# Side-chain chemistry of a minibinder against a Myceligenerans phosphopantetheine binding protein

The site on this phosphopantetheine binding protein from Myceligenerans poses a mixed chemical problem. Exposed leucine, isoleucine and phenylalanine side chains lie among small polar residues, a histidine and charged arginines. A binder has to cover nonpolar surface while accommodating the polar groups beside it.

Target sequence: MTTHDVSKMDSTVTDDLAAAVGESWAEVLGVAPGTPGTFLSLGGHSIAANRLRSRLARLGVTVTLTDLFDDPSLEDLLHTLRGRADTATDDQDEVSR

Starting binder, a helical design of 94 residues: SEESEEYLSPEKVVQLFFLLVLFVRKGDDEGLEEVMRYVAKYPRIKPLFERLQRNRNGDPFKYLLEYIKDDPEIQKLFYEFYNNHKEEFEEELQ

Structure prediction before any mutation:
Amino acid sequence: MTTHDVSKMDSTVTDDLAAAVGESWAEVLGVAPGTPGTFLSLGGHSIAANRLRSRLARLGVTVTLTDLFDDPSLEDLLHTLRGRADTATDDQDEVSR
Amino acid sequence: SEESEEYLSPEKVVQLFFLLVLFVRKGDDEGLEEVMRYVAKYPRIKPLFERLQRNRNGDPFKYLLEYIKDDPEIQKLFYEFYNNHKEEFEEELQ
Repeated sequence: MTTHDVSKMDSTVTDDLAAAVGESWAEVLGVAPGTPGTFLSLGGHSIAANRLRSRLARLGVTVTLTDLFDDPSLEDLLHTLRGRADTATDDQDEVSR
Repeated sequence: SEESEEYLSPEKVVQLFFLLVLFVRKGDDEGLEEVMRYVAKYPRIKPLFERLQRNRNGDPFKYLLEYIKDDPEIQKLFYEFYNNHKEEFEEELQ
């Protein structure tokens, strides 16, 4: 895991994070991994949103209350987070986009 | 922006209130900033949340109940949310 993790961090950090996000999502919502649905339809609410926000912050992943109250599916959330990772990578590599 | 002028559903207002109380009681300044950023999109409720945040050394429940005293629909939703989620809320408070 160690050597492969370093190379993944450069180009596809979101893949390993996507798995960790999915685990946190399922744990916070009290559902089995892979259960379909949106945050609110799976029983999410403000307190659960904070639990998920806090867990993801420990992984270095920024999730906002807006992200969760917009009632995303897990796939919607991951799409949003990947977009943020791409923007952050661009800023790190270049002064422009 | 979804043609929804500046109105946030009463259910969401109640949920945001419980987050504010949670963050005030735990001293979570980053969480408080998140709530305030969210409500900033809604000018009708932003001043209420700003007032609650400024009174963070008091009892936020007492302040909120006083402020929603004239809105029985929000009062009803507040008690319903609390009764449905109180165990989870209390766990987060500890």

The structures and all effects on binding described here are computed by a model that predicts complexes and rates their interfaces, and none is measured.

In the starting complex, binder helix 1 runs past target His45, Ser46, Asn50, Leu65 and Phe69. Helix 2 meets target Thr64, Leu65, Thr66 and Phe69, while helix 5 faces target His45, Ile47 and Arg51. Each step is compared with the reference, the best design up to that point. Residues belong to the binder unless identified as the target's.

## The helices facing target Leu65 and Phe69

Step 1 puts proline in place of Leu19 and aspartate in place of Glu91, and predicted affinity decreases sharply. In the reference, Leu19 of helix 1 rests against target Ser46 and Leu65, and Glu91 of helix 5 forms a salt bridge with target Arg51. The variant cannot be placed reliably on the target. Proline lacks a backbone amide hydrogen and plausibly distorts helix 1, although this step does not separate the changes.

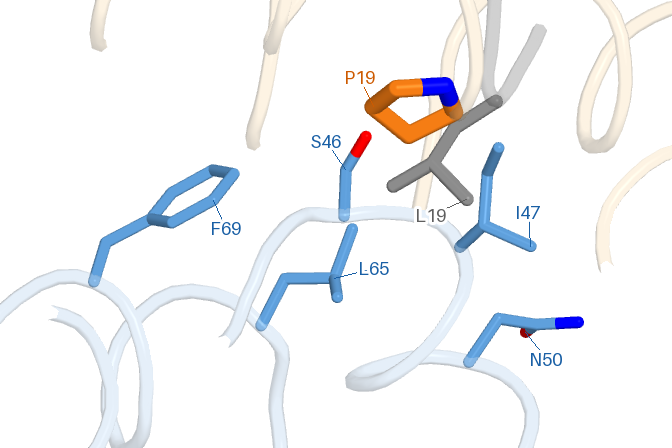
Proline (orange) in place of Leu19 (gray), with target Ser46, Ile47, Asn50, Leu65 and Phe69 in blue. Each close-up shows one of several predicted models, with close polar atoms joined by dashes; only those that persist from model to model count as bonds in the text.

In step 2, lysine in place of Leu16 and glutamine in place of Glu34 come out far behind in the prediction. Leu16 of helix 1 lies against target Phe69, and Glu34 of helix 2 against target Thr64 and Leu65. With no dependable binding geometry for the variant, its contacts are unknown, and the starting design remains the reference.

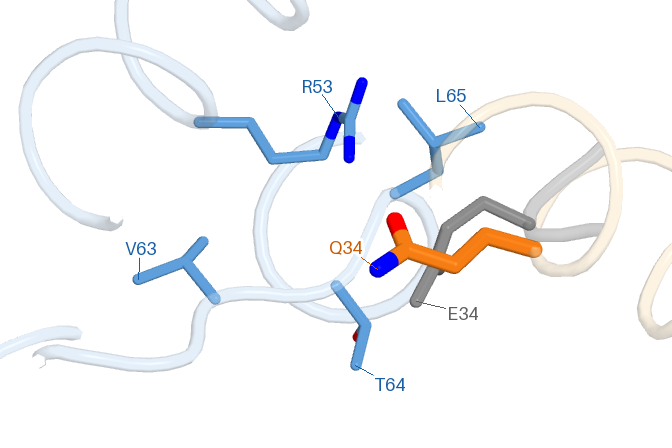
Glutamine in place of Glu34, overlaid on the earlier design's pose, near target Arg53, Val63, Thr64 and Leu65.

Step 3, with tryptophan in place of Tyr38 and aspartate in place of Glu91, ranks about level with the reference and is not kept. On helix 2, tryptophan preserves the tyrosine's packing against target Thr66 and Phe69 and adds a hydrogen bond to that threonine. The shorter Asp91 loses the salt bridge to target Arg51. Unless these effects cancel, both changes are tolerated, which points to proline as the main liability in step 1.

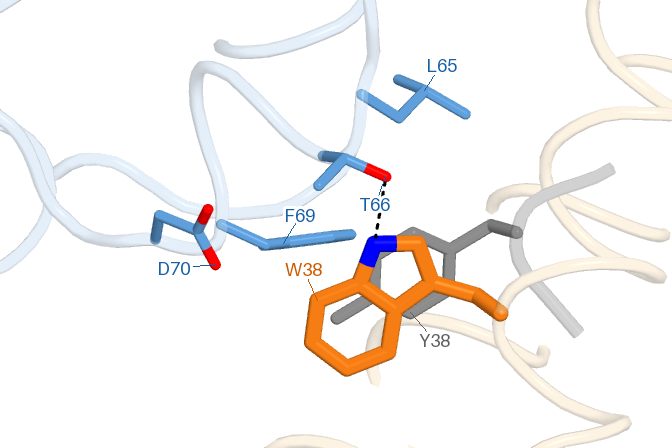
Tryptophan in place of Tyr38, beside target Leu65, Thr66, Phe69 and Asp70.

Step 4 introduces glutamine in place of Glu34 alone, and predicted affinity increases. Gln34 still lies against target Thr64 and Leu65 and now hydrogen-bonds to that leucine's backbone. An amide can donate a hydrogen bond where a carboxylate cannot, and it is easier to bury, which may explain the gain. Elsewhere, Leu19 reaches target Phe69 and Glu91 loses its salt bridge. This design becomes the reference, and its result implicates Lys16, a charge introduced beside an aromatic ring, in the loss at step 2.

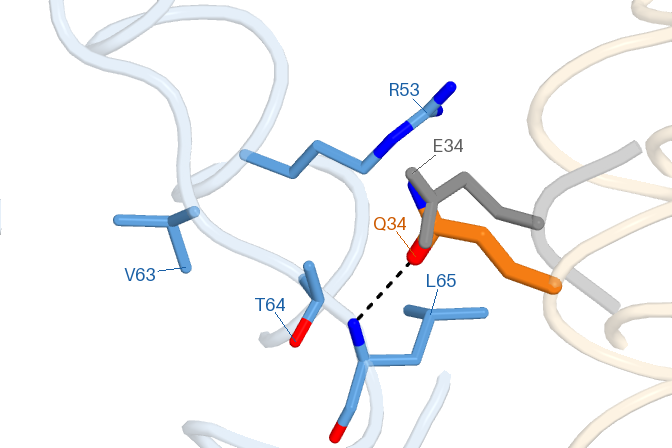
Glutamine in place of Glu34, with target Arg53, Val63, Thr64 and Leu65.

## Around target Ser46, Ile47 and the arginines

With isoleucine in place of Phe89, step 5 ranks worse and is dropped. Both side chains contact target Ile47 from helix 5, so the contacts alone do not explain the difference. A broad ring may cover the target's isoleucine better than a smaller, β-branched side chain does.

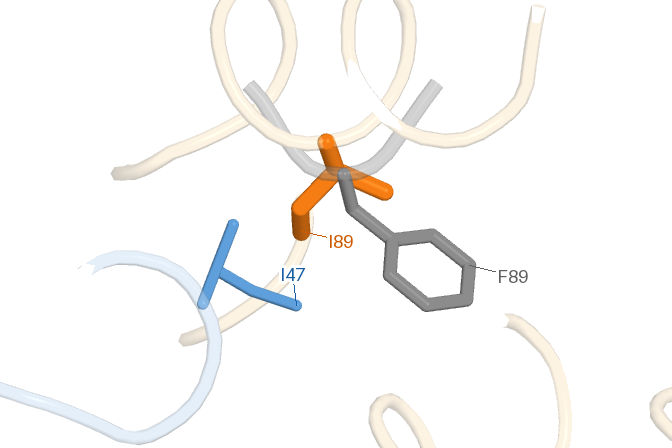
Isoleucine in place of Phe89, next to target Ile47.

Step 6 combines phenylalanine in place of Asp28 with tyrosine in place of Glu30, and it is far inferior by the score. Asp28, in a loop, forms a salt bridge with target Arg53, whereas Phe28 merely leans against it. Position 30 on helix 2 goes from grazing that arginine to grazing target Thr62 and Val63. The binder also shifts, losing the Gln15 backbone hydrogen bond to target Ser46 and the contacts of Phe23 and the Gln34 hydrogen bond with target Leu65. The charge pair may help hold the binder in register, but its effect is not isolated. Neither change is kept.

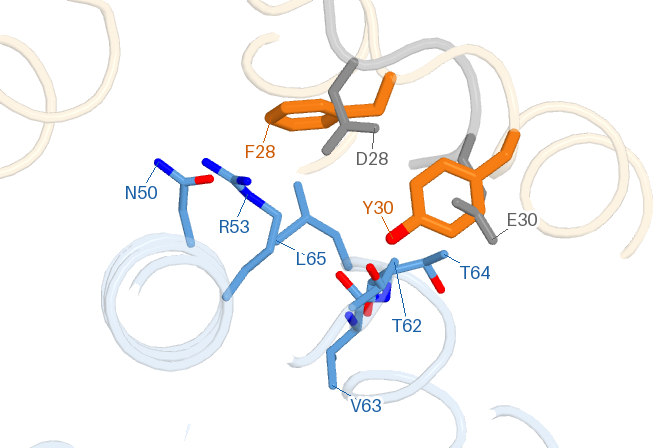
Phenylalanine in place of Asp28 and tyrosine in place of Glu30, with the old binder overlaid on the new pose, near target Asn50, Arg53 and Thr62 through Leu65.

Tyrosine in place of Leu19 and isoleucine in place of Glu88, paired in step 7, are expected to hurt greatly. Leu19 fits among target Ser46, Leu65 and Phe69, while Glu88 of helix 5 touches target Ile47 and pairs with target Arg51. The model finds no trustworthy arrangement for the variant, and the reference stands. Crowding by the larger tyrosine, removal of the charge, or both could be responsible.

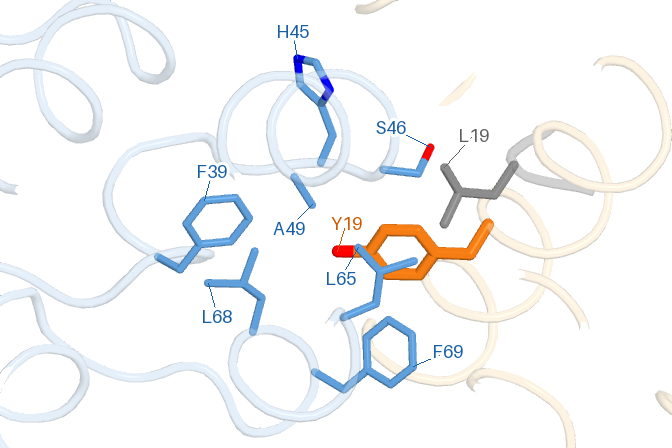
Tyrosine in place of Leu19, among target residues including Ser46, Ala49, Leu65, Leu68 and Phe69.

## Contacts with target Phe69, Asn50 and Ile47

Step 8 puts phenylalanine in place of Lys12 and methionine in place of Phe61, and it comes out ahead in the prediction. In the reference, Lys12 of helix 1 only brushes target Leu40 and Phe69, whereas Phe12 settles against the latter's ring. Position 61, on helix 4, has no stable target contact before or after. Aromatic packing is the likelier explanation, though an internal effect of Met61 cannot be excluded. Both changes are carried forward.

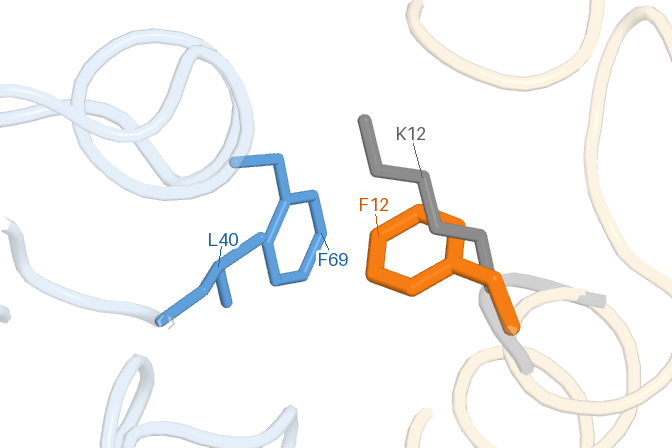
Phenylalanine in place of Lys12, near target Leu40 and Phe69.

In step 9, tyrosine in place of Phe23 and glutamine in place of Phe81 rank far worse and are discarded. On helix 1, Tyr23 retains the packing against target Asn50 and Leu65 and adds hydrogen bonds to target Asn50 and Arg53. On helix 5, Gln81 gives up the ring's contact with target His45 and Ile47. Gln15 also loses packing and a hydrogen bond at target Ser46, while Glu91 regains its salt bridge. The added polar contacts apparently do not compensate for what is lost.

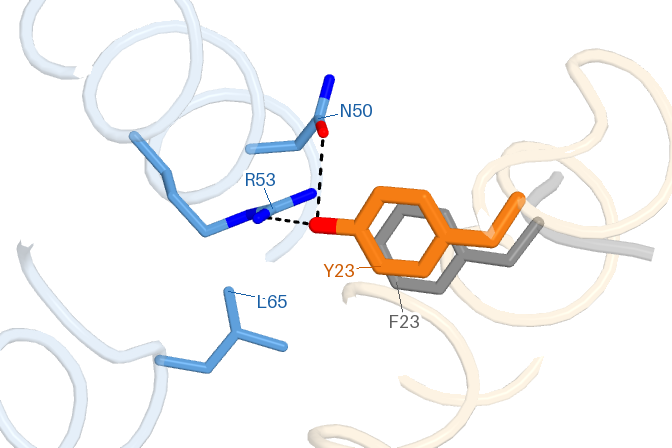
Tyrosine in place of Phe23, with target Asn50, Arg53 and Leu65.

Step 10 pairs methionine in place of Phe12 with glutamate in place of Phe89, and predicted affinity decreases steeply, leaving the reference as it is. Met12 still meets target Phe69, but Glu89 hardly reaches target Ile47, and the return of the Glu91 salt bridge does not rescue the design. Together with step 5, this suggests that position 89 needs a large nonpolar face, although Met12 may share the cost.

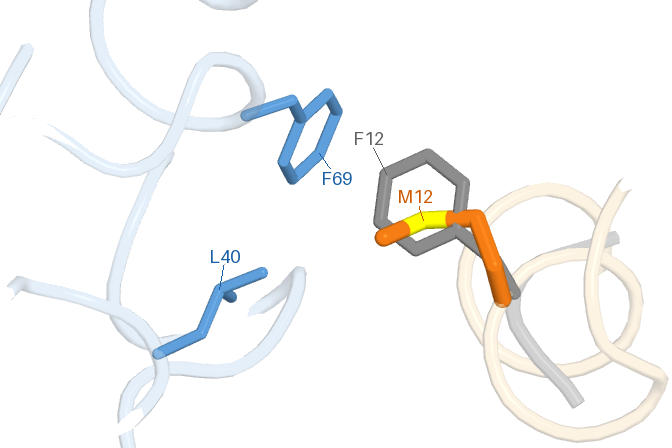
Methionine in place of Phe12, near target Leu40 and Phe69.

Aspartate in place of both Phe81 and Glu92 leaves step 11 far behind in the prediction, and neither change is retained. Asp92 on helix 5 preserves the packing and salt bridge with target Arg51. Asp81, however, loses hold of target His45 and Ile47, and the packing of His85 and Phe89 on those same residues disappears. On helix 1, Leu19 trades target Leu65 for target Asn50, and Gln15 gains a hydrogen bond to target His45. As in step 9, a polar residue at position 81 accompanies a large loss, suggesting that the ring seats helix 5.

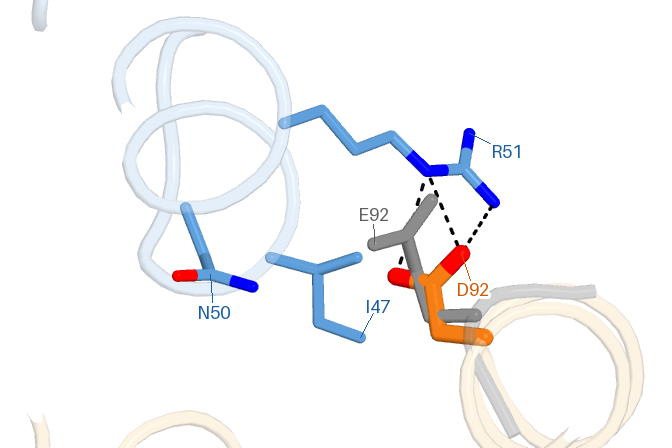
Aspartate in place of Glu92, with target Ile47, Asn50 and Arg51.

Step 12 puts valine in place of Phe23 and phenylalanine in place of Tyr38, and predicted affinity is essentially unchanged. Val23 loses target Leu65 and only skims target Asn50, which Leu19 now contacts. Phe38 covers target Thr66 and Phe69 as tyrosine does. The ring at 23 and the hydroxyl at 38 thus seem dispensable in this combination, but the reference keeps both.

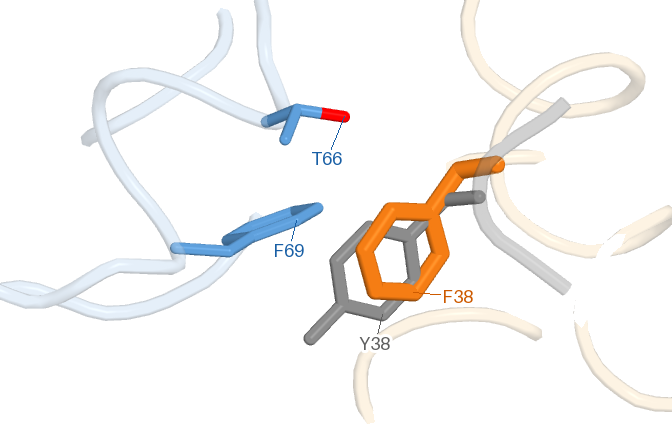
Phenylalanine in place of Tyr38, beside target Thr66 and Phe69.

## The interface periphery and target Asn50

Step 13, with methionine in place of Leu20 and lysine in place of Met36, is superior by the score and becomes the reference. Neither position, on helices 1 and 2 respectively, holds a lasting target contact before or after. Elsewhere, Tyr38 gains a hydrogen bond to target Thr66, while Leu16 withdraws from target Phe69 and Leu19 from target Leu65. The helices may settle differently, but the contacts do not clearly explain the gain or assign it to either change.

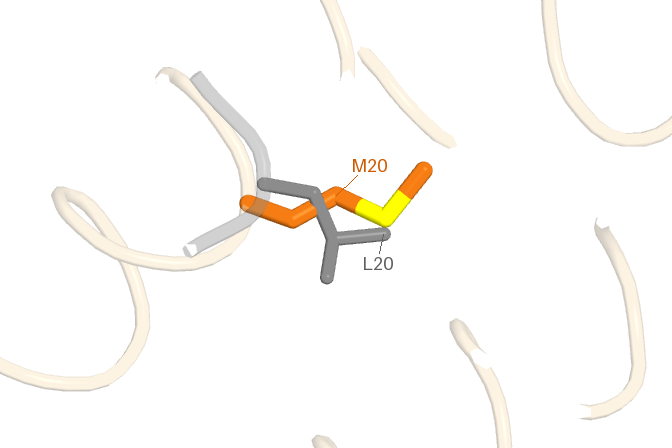
Methionine in place of Leu20, with no target residue near enough to be shown.

Valine in place of Glu30 and arginine in place of Lys86, in step 14, are together expected to hurt and are not adopted. Position 30 remains at the fringe of target Arg53, and position 86 on helix 5 engages the target in neither form. The contacts offer no explanation, though valine's low helix propensity or the removal of a negative charge near the arginine might contribute.

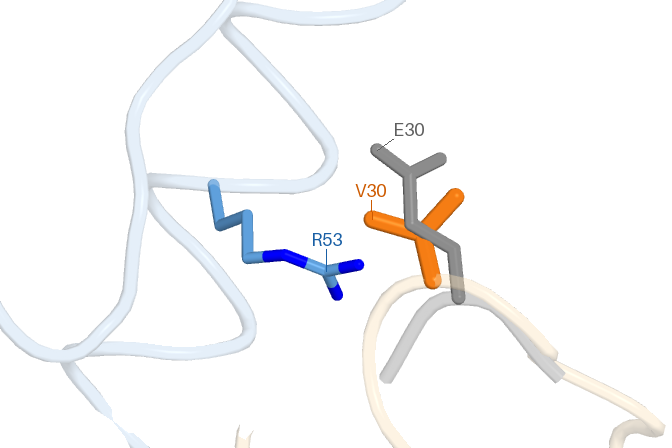
Valine in place of Glu30, near target Arg53.

Step 15 places aspartate at the position of Glu66 and ranks worse, so glutamate stays. Neither side chain makes a persistent target contact from this position on helix 4. Aspartate generally suits helices less well, making an effect through the binder's fold plausible.

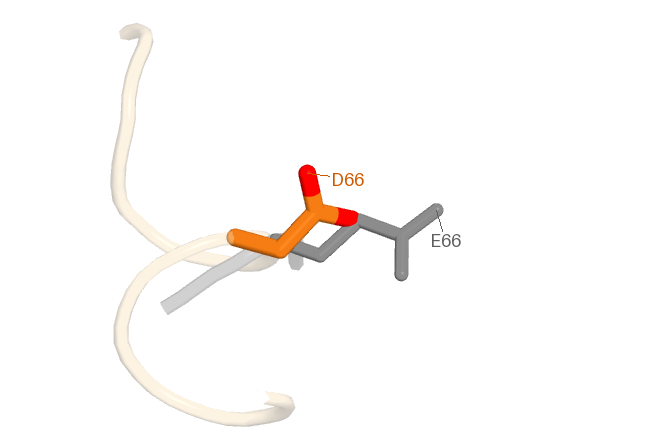
Aspartate in place of Glu66, with no target residue close enough to appear.

In step 16, glutamate in place of Leu22 decreases predicted affinity by a wide margin and is not kept. Leu22 of helix 1 rests against target Asn50. Glutamate replaces that packing with a hydrogen bond, while Tyr38 loses its bond to target Thr66 and Leu19 regains target Leu65. The new hydrogen bond probably cannot repay the lost packing and the cost of stripping water from a carboxylate.

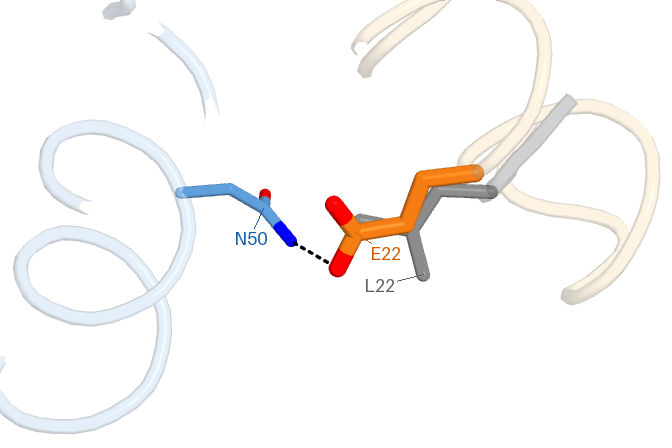
Glutamate in place of Leu22, beside target Asn50.

## The interface as a whole

The best design overall is the reference from step 13, carrying Phe12, Met20, Gln34, Lys36 and Met61. It ranks far better than the start, and its interface is predicted with confidence.

Final binder sequence: SEESEEYLSPEFVVQLFFLMVLFVRKGDDEGLEQVKRYVAKYPRIKPLFERLQRNRNGDPMKYLLEYIKDDPEIQKLFYEFYNNHKEEFEEELQ

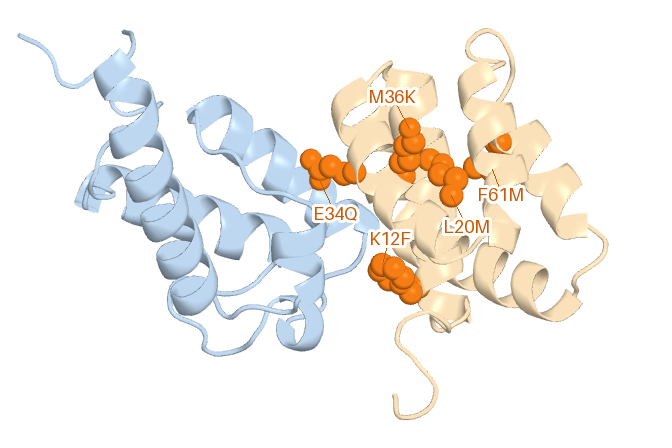
The final complex, with the target pale blue, the binder pale orange and side chains that differ from the start as orange spheres.

The predictions favor a largely nonpolar face on helix 1, with Phe12 against target Phe69, Leu19 against target Ser46 and Phe69, and Leu22 against target Asn50. On helix 5 they favor aromatic rings at 81 and 89 over target Ile47, and on helix 2 a neutral amide at 34 that bonds to the backbone of target Leu65. Single changes support the preferences at 22, 34 and 89, while the others are inferred from paired changes.

Around this packing, the favored design keeps Asp28 opposite target Arg53, and Glu88 and Glu92 opposite target Arg51. Gln15 and His85 hydrogen-bond to target Ser46 and His45 respectively, although neither is varied. Positions 23, 38 and 91 appear more permissive, with only aromatic residues tried at 38.

The predictions disfavor charge at 16 or 22, and probably proline or tyrosine at 19 and polar residues at 81 or 89. Trading nonpolar packing for a hydrogen bond is not expected to pay at this site, and even positions away from the target can move predicted affinity in either direction.